# Nanobody edits against a cupin type-2 domain-containing protein

Target, a cupin type-2 domain-containing protein: MEIRRLDRANLTPAYGILGERLQPWDALNAPFEGAWCVISGGGESTPHSHHEYEIFIAMAGRSTLVVDGTSHEFIAGDIVQLPPGCTHKVVNDHQEDFEYYGIWWDSDMSDAFLARHHKEKA

Starting nanobody, numbered sequentially along the chain: QVQLQESGGGLVQAGGSLRLSCAASGNISSYIAFGWYRQAPGKEREFVAGIDSKLTKSADSVKGRFTISRDNAKNTVYLQMNSLKPEDTAVYYCAAQKGPPGPDYWGQGTQVTVSS

Here is the predicted structure of the unmutated complex.
Amino acid sequence: MEIRRLDRANLTPAYGILGERLQPWDALNAPFEGAWCVISGGGESTPHSHHEYEIFIAMAGRSTLVVDGTSHEFIAGDIVQLPPGCTHKVVNDHQEDFEYYGIWWDSDMSDAFLARHHKEKA
Amino acid sequence: QVQLQESGGGLVQAGGSLRLSCAASGNISSYIAFGWYRQAPGKEREFVAGIDSKLTKSADSVKGRFTISRDNAKNTVYLQMNSLKPEDTAVYYCAAQKGPPGPDYWGQGTQVTVSS
């Protein structure tokens, strides 16, 4: 059992946000990727789309999530399912930081996980 | 694939300045992010400064003394290091990322030594 404690010193710029990737982490060895994401007050992420399935988990603060041009409130405690291929961004029009965790996966990550854990079956 | 080449390291007296350069080549996207990391002997590699198309960030230990900047025409990233202290002695690495937060590519490193 291992614990990683989120530390703002580890956050780096990407897509207009500050973030820290979940992987690599040998003890986790998961079929998904993830990142802790922080958007400072007045900031917003760069809009993008991708083939991976994704969820966002809001951990602190409040924001607006824009998906395919439609705005949604996105606040601490929300879990959002993002369809593959949607164009999305997160906008923080508030003074306090907005913090969320992204988790994403696809078939390639699943295949890599199975290859690492391949077992002979009777 | 992205290749990174650091330059500008050397020996400098405390209070002095150095400017590190990192030339990037290969498959460079418009939203690639860059960072500088450092590793002192016997310590783990630590974040120094990062830059993307919208943001910069510096570690608290270097804030006000180190400045990261980028010349997009040359695909080159700079670290201006002022008011250098002996504690800044380390190998400095340039890093780049093409997707999620966190480095995907590393340079070979350049030694910075600050004498008292």

All structures and binding effects here are model predictions, and experiments might show otherwise.

## L55F and K57H

This mutant is a far poorer predicted binder than the starting design, the first baseline. In the nanobody's CDR2, Leu55 lies against target Gly16, Ile17 and Leu18, while Lys57 hydrogen-bonds to the backbone of target Arg8 and Leu11. The mutant has no reliable pose. Phenylalanine may crowd the site, or histidine may lack lysine's reach.

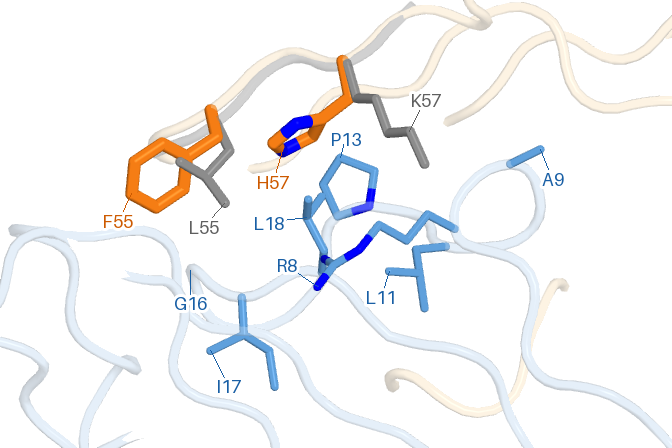
K57H and L55F on the earlier pose near target Arg8, Leu11 and Leu18, with old side chains gray, new ones orange and target residues blue. Throughout, dashed lines are the polar contacts of just the one model drawn; the text follows the consensus of the predictions, so the two can differ.

## Y31F and K54S

The calculation favors this mutant, which becomes the baseline. In CDR1, Tyr31 rests on target Tyr15, whereas Phe31 makes no lasting contact. In CDR2, Ser54 gives up lysine's hydrogen bond to the backbone of target Glu44 and only grazes Gly16.

The benefit may arise nearby: binder Ile32 now meets target Ala14 and Tyr15, and binder Pro101 gains a backbone-to-backbone hydrogen bond with target Arg21. Neither edit can be credited alone.

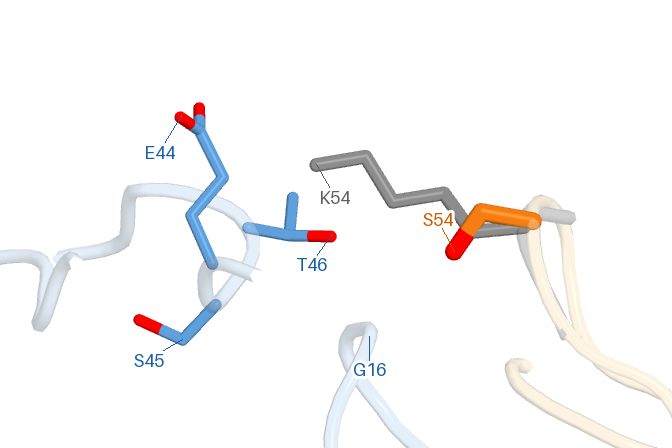
K54S beside target Gly16 and Glu44.

## S54K and K57R

This pair is predicted to be tolerated, without advantage, so the baseline stays. Arg57 reproduces lysine's backbone hydrogen bonds and its packing on target Pro13 and Leu18, as suits another long, positive side chain. Lys54 adds a salt bridge to target Glu44 and a hydrogen bond to the Ser45 backbone, yet these bring no net gain.

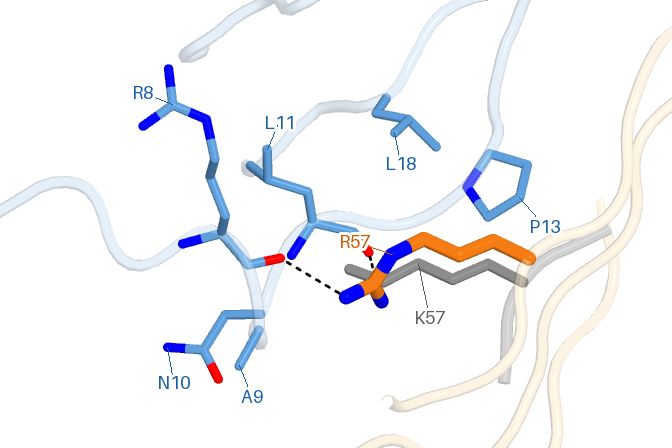
K57R near target Arg8, Leu11, Pro13 and Leu18.

## S29D and G99H

Predicted affinity is much lower, and the mutant finds no dependable pose. Ser29 in CDR1 has no persistent target contact, while Gly99 in CDR3 hydrogen-bonds through its backbone to target Tyr15. Histidine could reshape that loop, but the added charge at position 29 may also contribute.

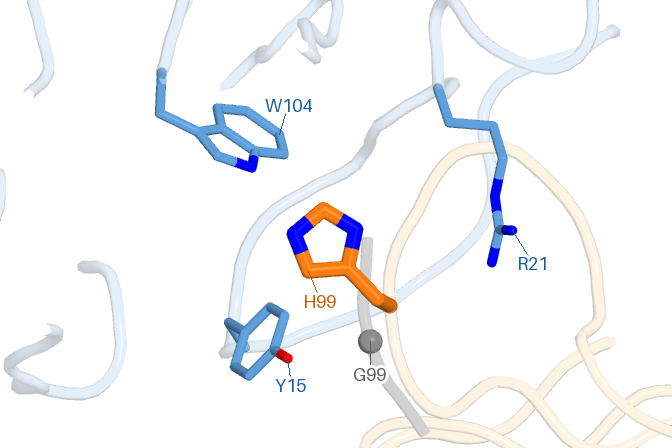
G99H on the earlier pose, near target Tyr15, Arg21 and Trp104.

## I32L and K57L

These edits are predicted to be severely damaging, leaving the binding mode uncertain. Leucine at 57 cannot donate lysine's side-chain hydrogen bonds to the target backbone. At 32 it keeps isoleucine's size but moves the branch point, which may spoil the fit against target Ala14 and Tyr15.

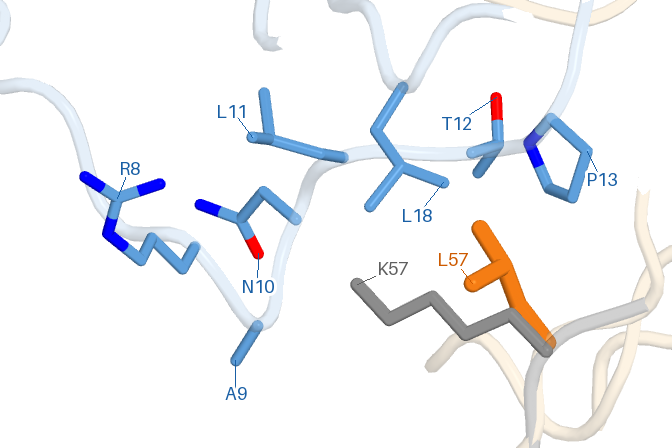
K57L on the earlier pose, near target Arg8, Leu11 and Pro13.

## G50I and D104E

By the score, this mutant is far inferior. Gly50 in CDR2 just brushes target Pro13, but Ile50 meets target Ser49 in a different pose. In CDR3, Glu104 keeps aspartate's salt bridge to target Arg21 and adds contacts with Tyr15. Isoleucine may be too bulky for the original arrangement, and keeping the salt bridge is evidently insufficient.

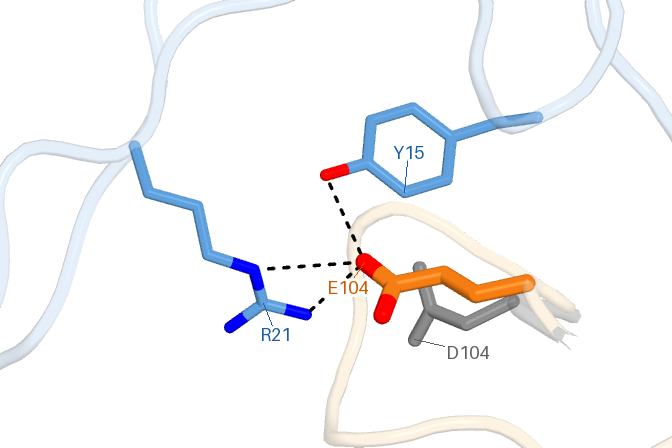
D104E with target Tyr15 and Arg21, the old binder laid onto the new pose.

## A33G and K98Y

The calculation strongly disfavors this pair and yields no trustworthy pose. Ala33 in CDR1 and Lys98 in CDR3 only skim target Pro13 and Tyr15, respectively, so lost contacts explain little. Glycine may loosen CDR1, or tyrosine may disturb CDR3.

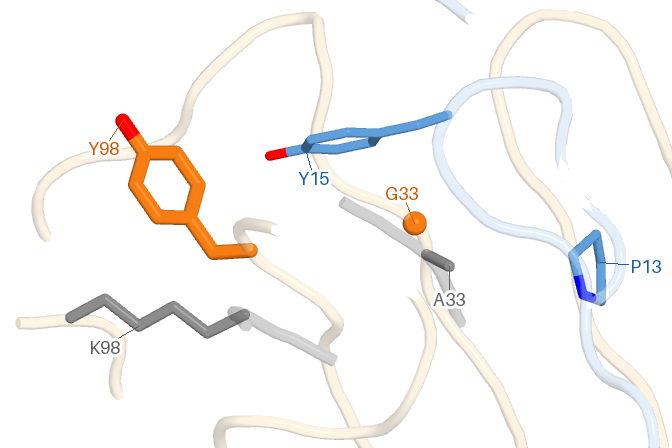
K98Y and A33G with target Pro13 and Tyr15.

## I32F and T56N

The result is a much poorer predicted binder whose placement is unresolved. Phenylalanine may overfill the space that Ile32 occupies against target Ala14 and Tyr15. Thr56 in CDR2 has only marginal contact with target Pro13, though asparagine could alter the local backbone.

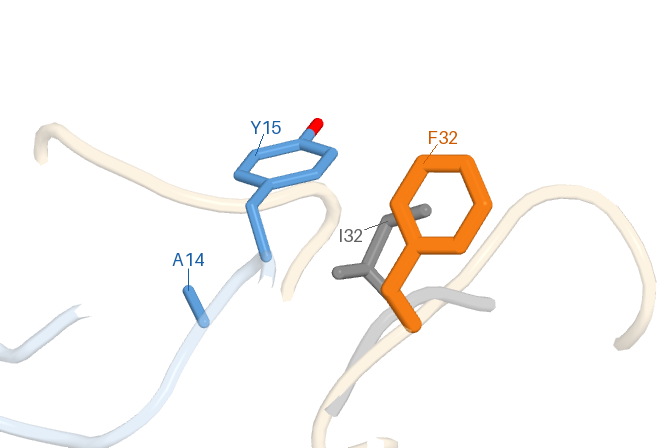
I32F on the earlier pose, beside target Ala14 and Tyr15.

## S54K and G102L

Predicted affinity falls sharply. Gly102 in CDR3 hydrogen-bonds through its backbone to target Arg21, whereas Leu102 scarcely reaches that residue. The pose shifts, separating binder Ile32 from target Ala14 and binder Pro101 from target Gly19 and Glu20. Lys54 bonds to the target Glu44 backbone and was tolerated earlier, so losing glycine's small size and flexibility is the likelier cause.

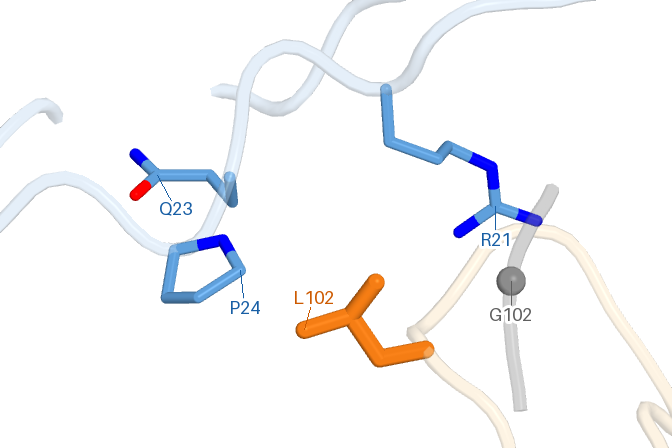
G102L near target Arg21, with the old binder laid onto the new pose.

## G99F and P101T

This CDR3 pair is predicted to be advantageous and becomes the baseline, alongside Y31F and K54S. Pro101 lies against target Ala14, Gly19, Glu20 and Ala35 and hydrogen-bonds through its backbone to Arg21. Thr101 instead packs against target Glu33 and Met109 and hydrogen-bonds to Trp104. Threonine, with both a methyl and a hydroxyl, plausibly suits this partly polar patch.

Phe99 lacks glycine's bond to target Tyr15 and only brushes Arg21. Binder Pro100 moves from target Arg21 to Tyr15, and binder Ala33 settles against target Ala14. The gain may reflect this broader rearrangement, and it belongs to the two edits jointly.

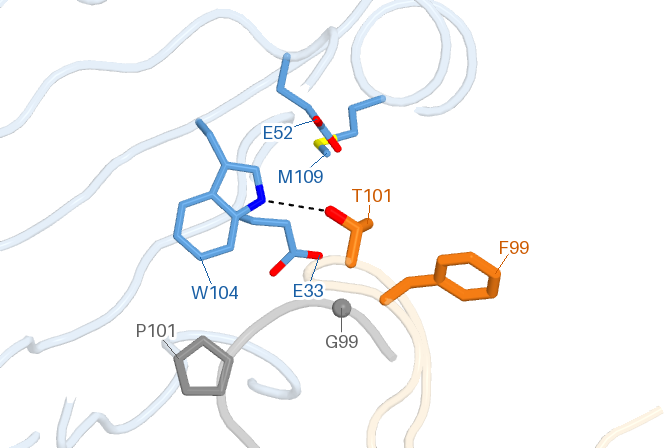
P101T and G99F with target Glu33, Trp104 and Met109, the old binder laid onto the new pose.

## Q97N and D104M

The mutant is markedly inferior by the score, with no settled pose. Both CDR3 positions engage target Arg21 in the baseline, Gln97 by packing and Asp104 by a salt bridge. Asparagine is shorter and methionine is uncharged, so both contacts may suffer together.

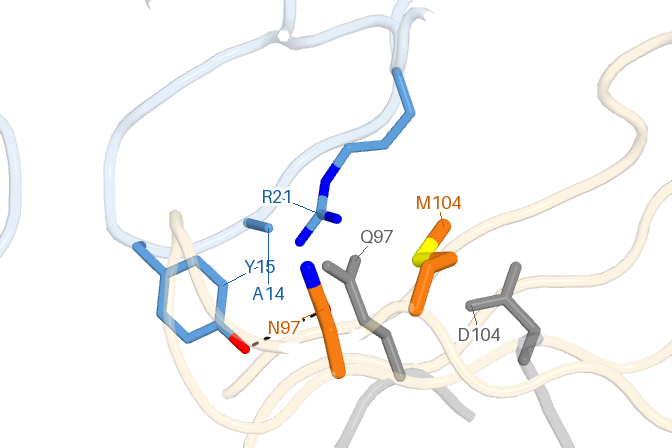
Q97N and D104M near target Tyr15 and Arg21.

## A33G and Q97N

This combination is heavily disfavored by the calculation, which cannot place it reliably. Each edit removes a carbon from a contacting side chain: Ala33 rests on target Ala14, and Gln97 on target Arg21. Either loss could loosen the fit.

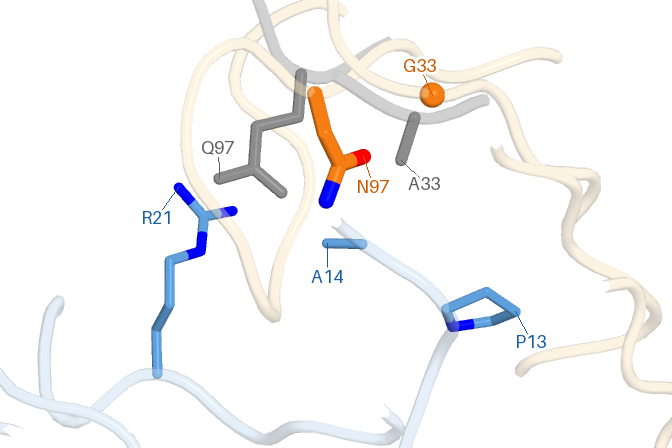
Q97N and A33G on the earlier pose, near target Ala14 and Arg21.

## K57R and Q97N

Predicted affinity is far below the baseline's. In a shifted pose, Arg57 lacks the hydrogen bonds to target Arg8 and Leu11, and Asn97 contacts target Tyr15 instead of Arg21. Binder Ile32 and Asp52 also lose packing, and a new salt bridge from binder Lys98 to target Glu52 does not compensate. Arg57 was tolerated on an earlier baseline, which casts more suspicion on Q97N.

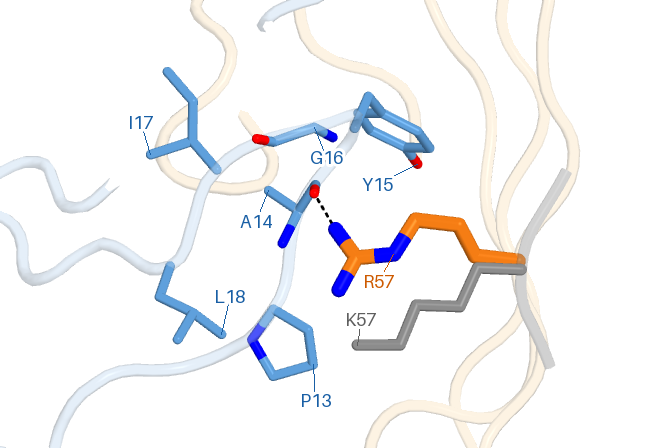
K57R near target Pro13, Tyr15 and Leu18, with the old binder laid onto the new pose.

## K98D and P103H

Large damage is predicted for this CDR3 pair. Neither original residue holds a steady target contact; Asp98 just reaches target Tyr15, and His103 makes no lasting contact. The effect seems indirect, perhaps through charge reversal or loss of proline's rigidity. Binder Ile32 leaves target Ala14 and Tyr15, and binder Thr101 leaves target Glu33.

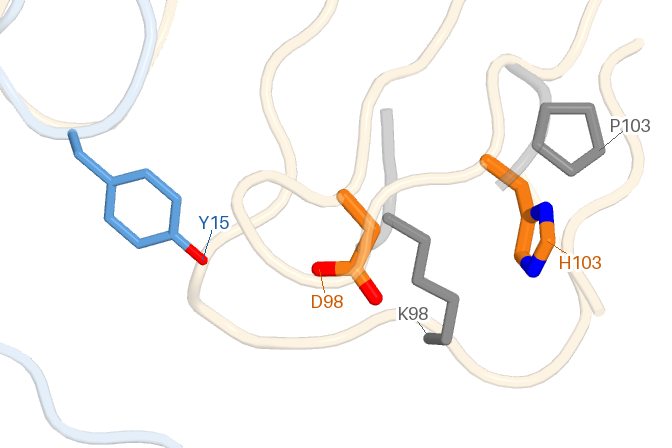
K98D and P103H with target Tyr15.

## I32Y and D52W

This mutant is a far poorer predicted binder and has no convincing pose. Asp52 in CDR2 hydrogen-bonds to the backbone of target Ala14, Tyr15 and Gly16, a pattern that tryptophan is unlikely to reproduce. Tyr32 adds a second large ring beside the same stretch, so crowding is also plausible.

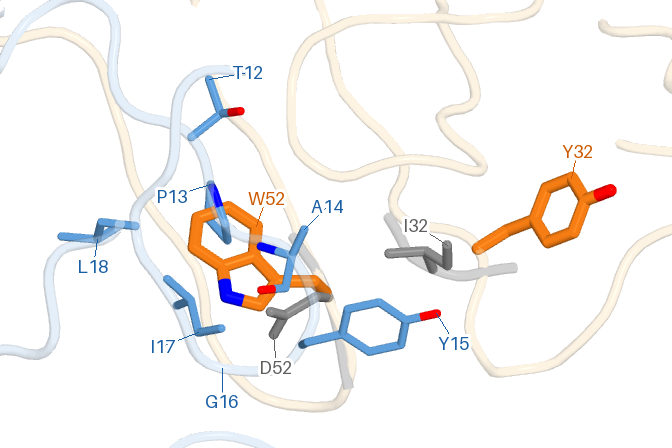
D52W and I32Y on the earlier pose, beside target Ala14, Tyr15 and Gly16.

## K98D and D104M

The calculation disfavors this mutant, though less severely. Met104 loses the salt bridge to target Arg21, while Asp98 gains a backbone hydrogen bond to target Tyr15. As in the other K98D mutant, binder Phe31 takes up contact with target Tyr15 and Ile32 loses its packing, suggesting that Asp98 disturbs how CDR1 sits.

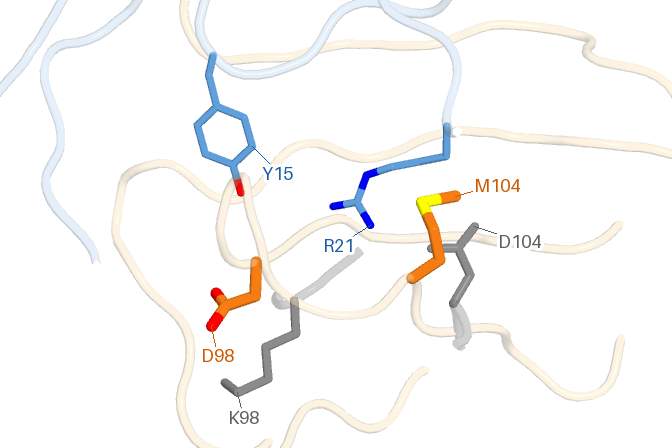
D104M and K98D with target Tyr15 and Arg21.

## A33G and K57R

Predicted affinity is much lower, and no credible pose emerges. Gly33 removes the methyl that meets target Ala14, while Arg57 can in principle keep lysine's hydrogen bonds. Every A33G mutant lacks a reliable pose, which implicates glycine, although it is never tested alone.

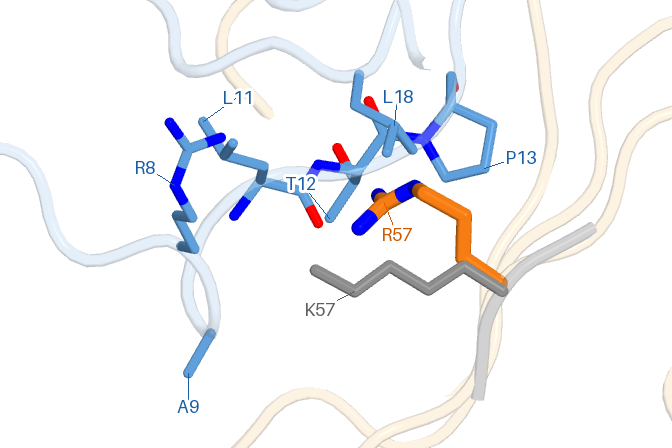
K57R on the earlier pose, near target Arg8, Leu11 and Pro13.

## The design with Y31F, K54S, G99F and P101T

The best design overall carries these four edits. It is a far better predicted binder than the start, and its interface is modelled with moderate confidence.

Final sequence: QVQLQESGGGLVQAGGSLRLSCAASGNISSFIAFGWYRQAPGKEREFVAGIDSSLTKSADSVKGRFTISRDNAKNTVYLQMNSLKPEDTAVYYCAAQKFPTGPDYWGQGTQVTVSS

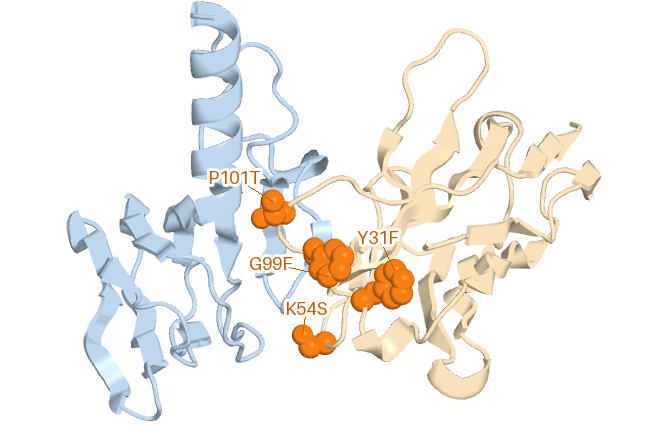
The final complex, with the target pale blue, the binder pale orange and side chains that differ from the start as orange spheres.

## What the predictions favor at this target

The predictions favor a close fit along the target stretch from Arg8 to Leu18. Binder Asp52 supplies a small hydrogen-bond acceptor for the backbone of target Ala14 to Gly16. Position 57 suits a long, positive donor for the backbone of target Arg8 and Leu11, with lysine the more dependable choice. Aliphatic Ile32, Ala33 and Leu55 pack along this stretch, and framework Phe47 covers target Thr12.

In CDR3, the favored arrangement surrounds target Arg21 with Gln97, the backbone of Gly102 and the negative charge of Asp104. Binder Pro100 lies against target Tyr15 and Trp104, while the small, polar Thr101, introduced together with Phe99, reaches target Glu33, Trp104 and Met109.

The calculation disfavors mutants with added bulk at binder positions 32, 50, 52, 55 or 102, shortened side chains at 33 or 97, aspartate at 98, or no charge at 57 or 104. Because every edit comes with a partner, these preferences are inferences, and new contacts offer little predicted benefit when the existing ones are displaced.